Designing a minibinder against an ATPase

Target ATPase sequence: MAKADLIAEPGTHEIIMTRTFNAPRDLLFKAMTDPDLVPQWWGQRANSTTVARLEARDGGSWRFVQNDAHGNEFGFHGVYHSVSLDKIIDTFEWEGLPGHVILETMTLEETENGQTTLTVSSVFQSVVDRDGMLMSGMEGGSNESYDRLDELLEKMYASKA

Starting binder sequence: MTYKEVKKEARKKLKEKIKENGESTDGFEEKVELLAIQILYMPPFLGGFESFDEAFDEAYSKI

A model of the two together, with the target as the first chain:
Amino acid sequence: MAKADLIAEPGTHEIIMTRTFNAPRDLLFKAMTDPDLVPQWWGQRANSTTVARLEARDGGSWRFVQNDAHGNEFGFHGVYHSVSLDKIIDTFEWEGLPGHVILETMTLEETENGQTTLTVSSVFQSVVDRDGMLMSGMEGGSNESYDRLDELLEKMYASKA
Amino acid sequence: MTYKEVKKEARKKLKEKIKENGESTDGFEEKVELLAIQILYMPPFLGGFESFDEAFDEAYSKI
């Protein structure tokens, strides 16, 4: 339904995506940091996601594995610099392109209407790294993940007793 | 395929495309890097391709 806003100025090495979710901040934070919840939204609908490791705390690490319908595995990992309810700073590495690390800053801001705006700033090591990911179809994949996250949050909010 | 291997194959294919299409060689190495990084990011976003040539053609169409 909603589409994330994306900012990627030519010649910069940054991508900024912003999307508002109809859920309180603590619920969005839980969906992003709970190993039982992440598989339900992270990745494209056609793929399955397994959480190999998720230590959502300062100095913790994470690793997610996607599998497609053909049995291919896609591994991603990173480390958390800091984790708080309103801001998560971590690294992101696609294991198919080793050594090309992205610095992510994820900001969660609660709005007056009880919604939460997520802003993800991704800083790449080079402009060509940024351009390569941007041109590989990442926007569509990210929007699909965010749509799945919307659906999960709706179910979580409806079932909250 | 590694980044080095993908760059090698992309370089070869880009040379062929430039010759076929009569294109400028301006920014050749930058284009090779861009093509290689696109191709390596494709599997998690667009799925796998049957061959390197298909992945290259997809990436080349966007530059």

The structures and binding effects described here, however plausible, are computed rather than measured.

1. The binder's Phe45 rests against the target's Met133, Ser136, Gly137 and Met138, with a backbone hydrogen bond to Gln44, while binder Leu46 touches Ser136. What happens with asparagine in place of Phe45 and arginine in place of Leu46? Result: The pair is predicted to be very harmful, so the starting design remains the running best. Arg46 hydrogen-bonds to the backbone of target Ser136, but Asn45 only grazes the target. Losing the ring's packing is a likely cause.

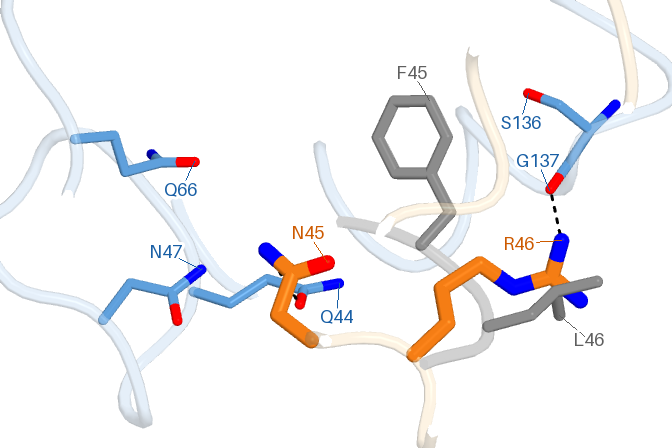
Asparagine in place of Phe45 and arginine in place of Leu46, with old side chains gray, new ones orange, and target residues including Gln44 and Ser136 blue. Throughout, dashed lines are the polar contacts of just the one model drawn; the text goes by what most predictions agree on, which may be fewer bonds.

2. Binder Ile37 lies against the target's Leu97, Val128, Asp129 and Gly132, while binder Glu30 and Ile63 brush target Val128 and Met135, respectively. How does the design fare with valine in place of Glu30, tryptophan in place of Ile37 and phenylalanine in place of Ile63? Result: This variant is computed to be highly unfavorable. It cannot be placed reliably on the target, so crowding by the bulky Trp37 is only a guess.

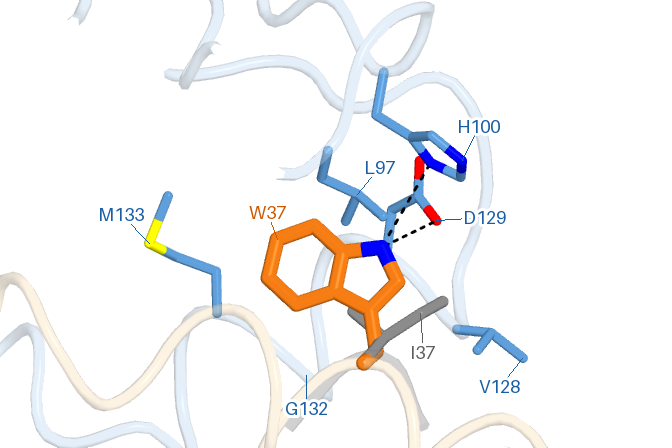
Tryptophan in place of Ile37, near target Leu97, Val128, Asp129 and Gly132.

3. Binder Tyr41 meets the target's Trp94, Leu97 and Met133, and binder Pro43 meets target Phe74. What comes of threonine in place of Tyr41, isoleucine in place of Pro43 and, beside target Val128, histidine in place of Ile37? Result: The swaps are predicted to be strongly deleterious. No dependable bound structure emerges, though threonine may be too short to cover the hydrophobic patch under the tyrosine ring.

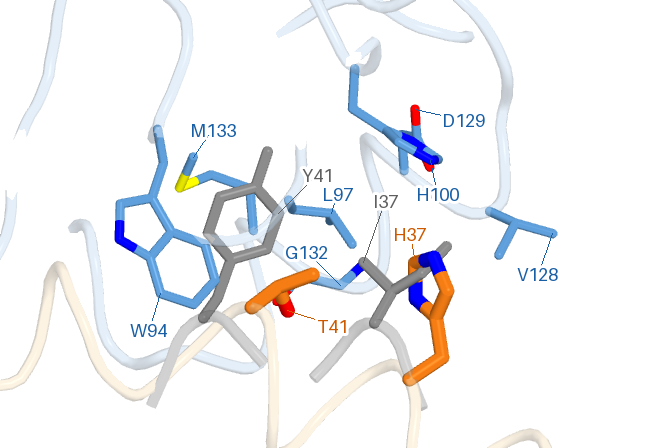
Threonine in place of Tyr41 and histidine in place of Ile37, with target Trp94, Leu97, Val128 and Met133.

4. Binder Leu34 sits on the target helix bearing Val128, Asp131 and Met135. What if tryptophan goes in place of Leu34, with serine in place of Phe45, the ring against target Met133 and Met138? Result: The computed effect is very unfavorable, and the binder's placement is uncertain. Added bulk at 34, lost packing at 45, or both could be responsible.

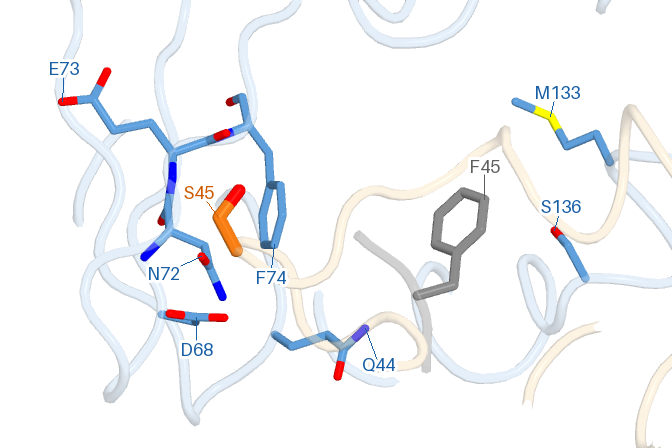
Serine in place of Phe45, shown with target Gln44, Phe74, Met133 and Ser136.

5. Binder Pro44 touches the target's Phe74, Phe76 and Trp94 and has a backbone hydrogen bond to target Gln44. What follows from valine in place of Pro44, together with tryptophan in place of Tyr41, the neighbor of target Trp94, Leu97 and Met133? Result: The pair is predicted to be helpful, and both swaps enter the running best. Trp41 contacts target Phe76, Trp94 and Met133, while Val44 contacts Phe74 and Trp94 without the hydrogen bond. Together they may fit this aromatic cluster better, but neither can be credited alone.

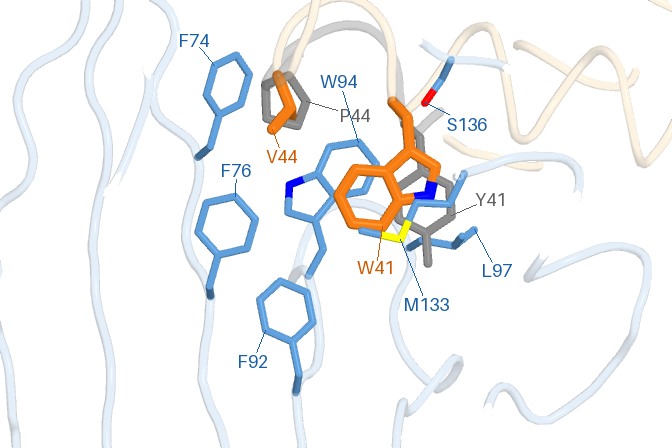
Tryptophan in place of Tyr41 and valine in place of Pro44, among target Phe74, Phe76, Trp94 and Met133.

6. Binder Tyr3 leans on target Leu97, and binder Val44 on target Phe74 and Trp94. What is the effect of methionine in place of Tyr3 and leucine in place of Val44? Result: The change is predicted to be neutral and is not kept. Met3 still reaches Leu97, and Leu44 trades Trp94 for target Phe76, plausibly an even exchange of nonpolar contacts.

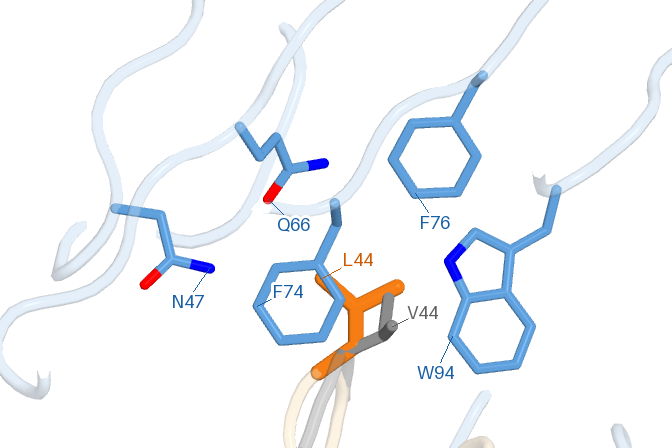
Leucine in place of Val44, beside target Phe74, Phe76 and Trp94.

7. Binder Ile37 now touches the target's Leu97, Val128 and Gly132, and binder Phe45 still covers target Met133 and Ser136 through Met138. How does asparagine do in place of each? Result: The prediction is strongly deleterious. Asn37 hydrogen-bonds to target Asp129 and Asn45 to target Ser136 and Gln44, but these positions lose hold of Leu97, Val128 and Met133. Hydrogen bonds must compete with water, and here they probably cannot repay the lost hydrophobic burial.

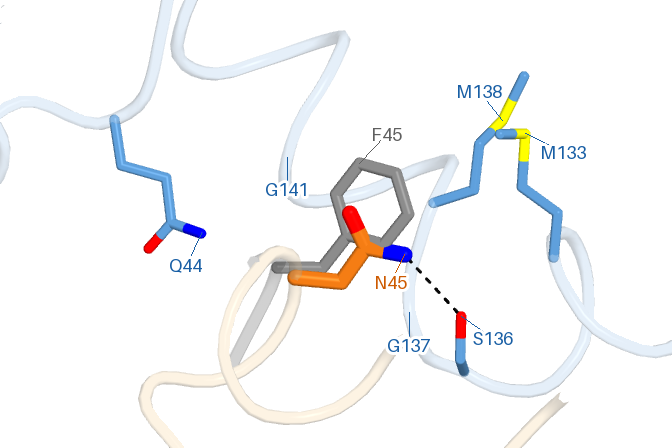
Asparagine in place of Phe45, with target Gln44, Met133, Ser136 and Met138.

8. Binder Lys62 touches target Met135 and hydrogen-bonds to its backbone, while binder Trp41 and Val44 share the aromatic cluster. What about tyrosine in place of Trp41, glutamate in place of Val44 and glutamine in place of Lys62? Result: Together they are predicted to be very harmful. Gln62 preserves the lysine's contacts and Tyr41 resumes its original ones. Glu44 has a backbone hydrogen bond to target Gln44 but leaves Phe74 and Trp94 for Phe76. A negative charge among aromatic rings is the likeliest problem, though it is not tested alone.

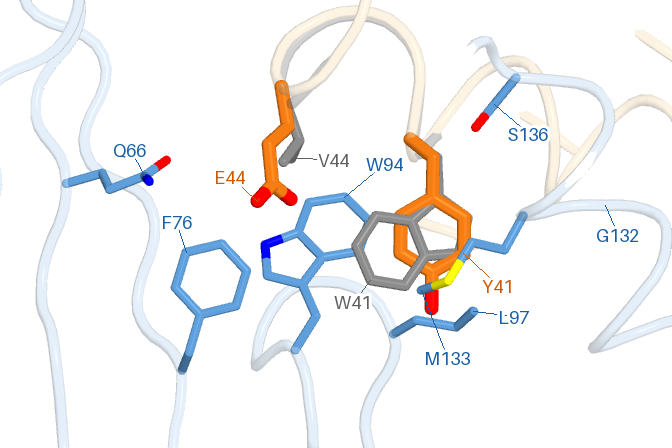
Tyrosine in place of Trp41 and glutamate in place of Val44, near target Phe76, Trp94, Leu97 and Met133.

9. The binder's Ile37, Phe45 and Lys62 lie by target Val128, Met133 and Met135, respectively. What happens with lysine in place of Ile37, arginine in place of Phe45 and histidine in place of Lys62? Result: This set is computed to be highly unfavorable. Lys37 forms a salt bridge with target Asp129, and His62 holds on to Met135. However, position 37 loses target Leu97 and Gly132, and position 45 loses Met133 and Gly137, suggesting that a charge pair cannot replace this packing.

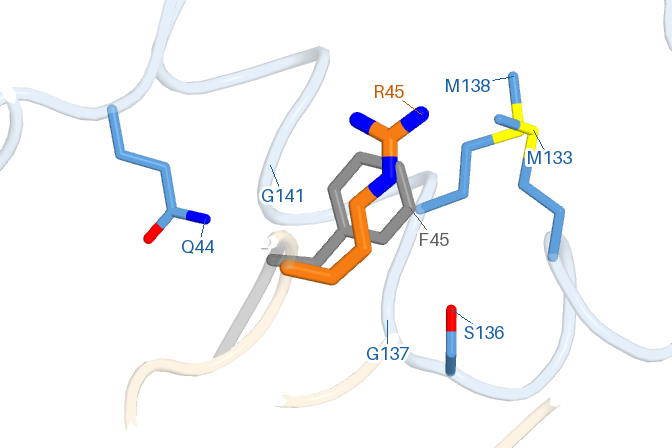
Arginine in place of Phe45, beside target Gln44, Met133, Ser136 and Met138.

10. Binder Leu40 rests on target Trp94. What does phenylalanine in place of Leu40 do? Result: The swap is predicted to be harmful. Phe40 retains Trp94 and adds target Gly96 and Leu97, but binder Ile37 loses its own contact with Leu97. The larger ring may disturb its neighbor's fit, so touching more residues need not help.

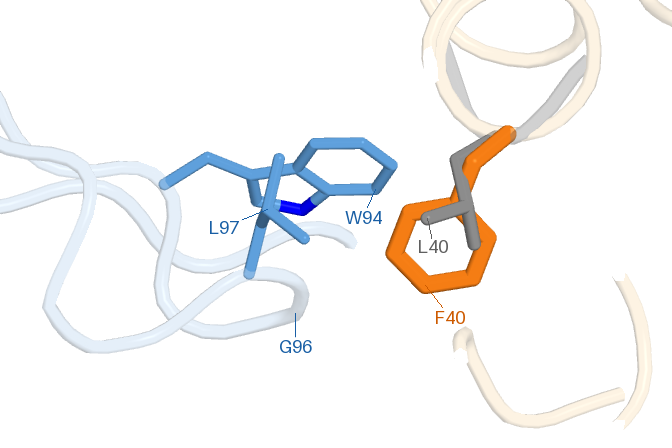
Phenylalanine in place of Leu40, with target Trp94, Gly96 and Leu97.

11. Binder Gln38 faces Gly132 and Met135 on the target helix. How does isoleucine fare in place of Gln38? Result: It is predicted to be beneficial and joins the running best. Ile38 keeps both contacts and, along with binder Met42, reaches target Ser136, although binder Lys62 loses its hydrogen bond. A branched nonpolar side chain probably suits the space over the glycine better than a polar amide does.

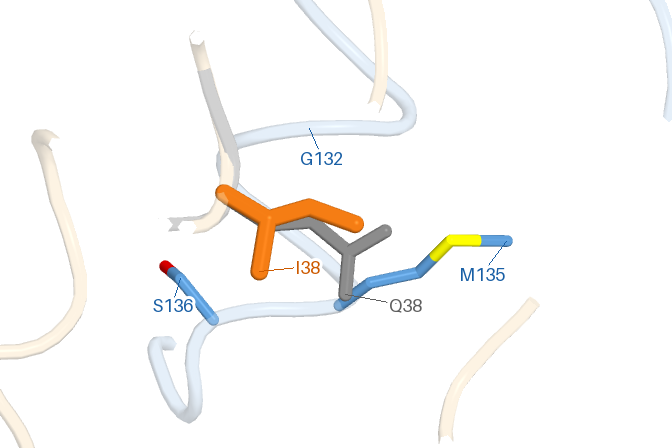
Isoleucine in place of Gln38, facing target Gly132, Met135 and Ser136.

12. Binder Leu34 spans the target's Val128, Asp131 and Met135. What follows from glycine in place of Leu34? Result: The computed effect is unfavorable, so leucine stays. Gly34 scarcely reaches target Val128 and Gly132. Lost packing is the likely reason, and glycine's flexibility may also loosen the binder's helix.

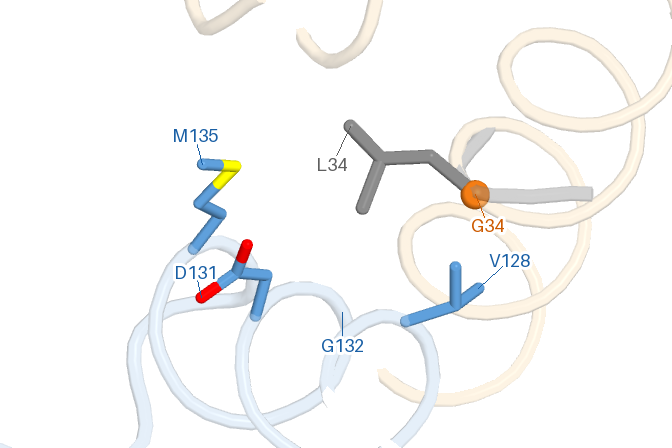
Glycine in place of Leu34, opposite target Val128, Asp131, Gly132 and Met135.

13. Binder Tyr3, on the first helix, now contacts the target's loop residues Leu97 and His100. What happens with serine in place of Tyr3? Result: The swap is predicted to be harmless, and the running best is unchanged. Ser3 only skims the target loop, which suggests that the tyrosine's contacts contribute little.

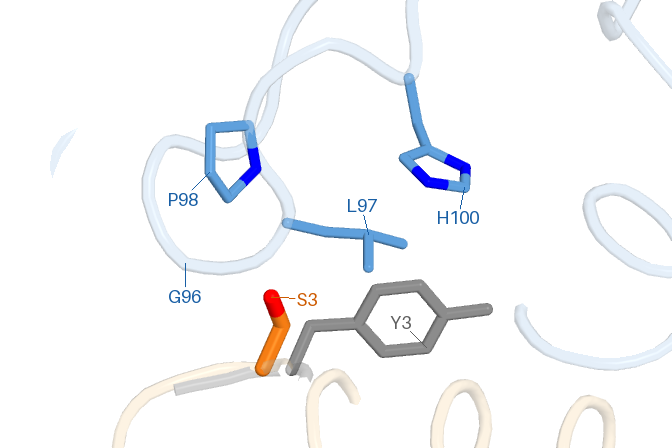
Serine in place of Tyr3, near target Gly96, Leu97, Pro98 and His100.

14. Binder Tyr3 meets that same loop, binder Pro43 touches target Phe74, and binder Gly48 has no consistent partner. What comes of leucine in place of Tyr3, lysine in place of Pro43 and proline in place of Gly48? Result: The variant is computed to be favorable, and all three swaps carry forward. Leu3 keeps target Leu97, Lys43 lies along target Asn72 and Phe74, and Pro48 reaches target His70. Wider coverage may help, as may removing proline from a helix and adding one to a loop, but the contributions cannot be separated.

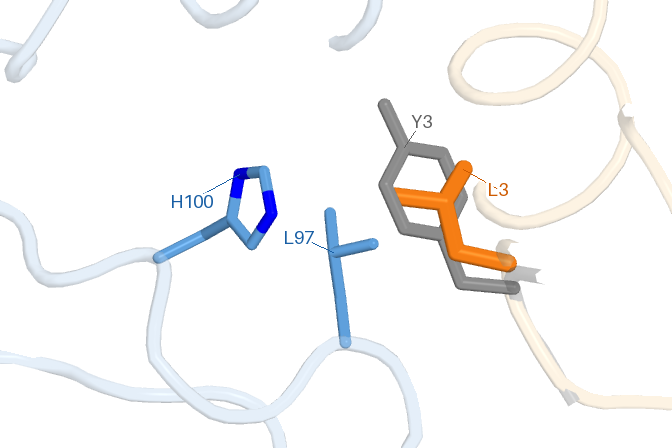
Leucine in place of Tyr3, beside target Leu97 and His100.

15. Binder Leu3 touches target Leu97, Leu34 sits on the target helix, and Val44 meets target Phe74 and Trp94. What about glutamine in place of Leu3, with methionine in place of both Leu34 and Val44? Result: The combination is predicted to be strongly deleterious and is dropped. Gln3 adds a hydrogen bond to target His100, Met34 keeps leucine's partners, and Met44 exchanges Trp94 for Phe76, as leucine does harmlessly in variant 6. These contacts do not explain the loss.

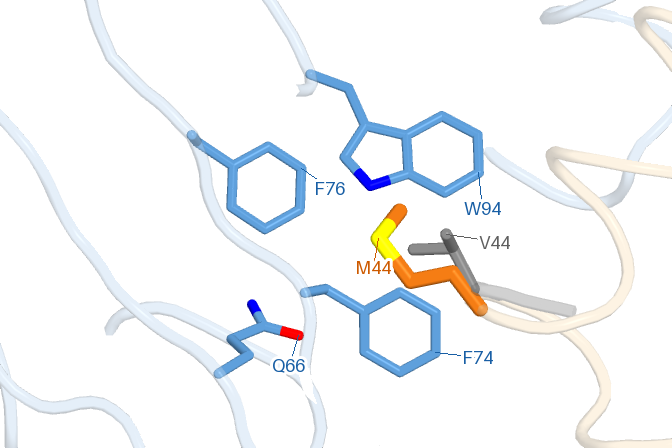
Methionine in place of Val44, among target Gln66, Phe74, Phe76 and Trp94.

16. Binder Leu3 touches target Leu97, Trp41 spans target Phe76, Trp94, Leu97 and Met133, and Phe45 covers target Met133 and Ser136 through Met138. How does the design respond to alanine in place of Leu3 and tyrosine in place of both Trp41 and Phe45? Result: The predicted effect is neutral, and the running best stands. Ala3 hardly meets the target, Tyr41 gives up Phe76 and Tyr45 gives up Met133, but both rings keep their other partners. Aromatic character may matter more here than the exact ring.

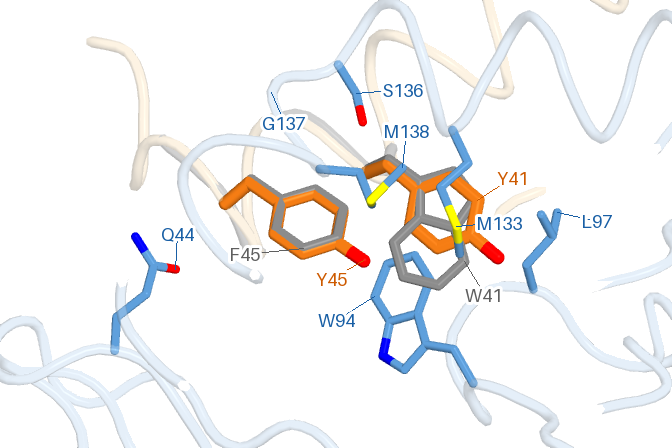
Tyrosine in place of both Phe45 and Trp41, with target Trp94, Leu97, Met133, Ser136 and Met138.

The overall best is variant 14, which is predicted to be far more favorable than the start. It carries Leu3, Ile38, Trp41, Lys43, Val44 and Pro48, and its interface is modelled with confidence.

Final binder sequence: MTLKEVKKEARKKLKEKIKENGESTDGFEEKVELLAIIILWMKVFLGPFESFDEAFDEAYSKI

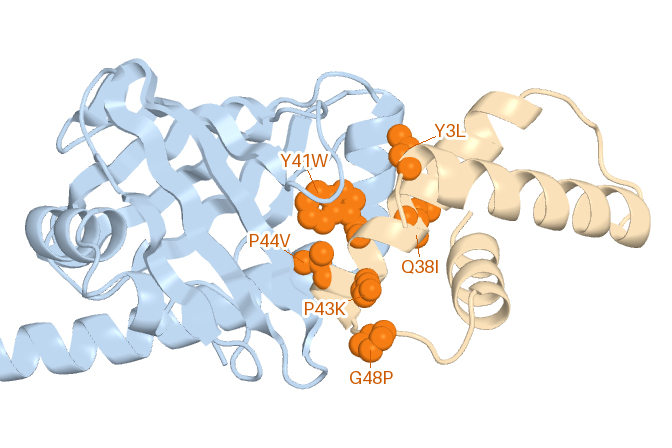
The final complex, with the target pale blue, the binder pale orange, and side chains that differ from the start as orange spheres.

Against this target, the predictions favor a binder whose second helix presents a mostly hydrophobic face. Leucine at 34 and isoleucine at 37 and 38 cover the target helix from Val128 to Ser136, with single swaps supporting the choices at 34 and 38. Leucine at 40, an aromatic ring at 41 and valine or perhaps leucine at 44 suit the target's Phe74, Phe76 and Trp94. Position 45 appears to need phenylalanine or tyrosine against target Ser136 through Met138. At the edges, binder position 3 tolerates varied side chains, while Lys43 and Pro48 extend the interface, though their support comes only from a combined variant.

The predictions argue against glycine at 34 and phenylalanine at 40. Less certainly, since these swaps come only in combinations, they also disfavor polar, charged or very bulky residues at 37, small polar ones at 41 or 45, and a charge at 44 or 45, even where a new hydrogen bond or salt bridge forms.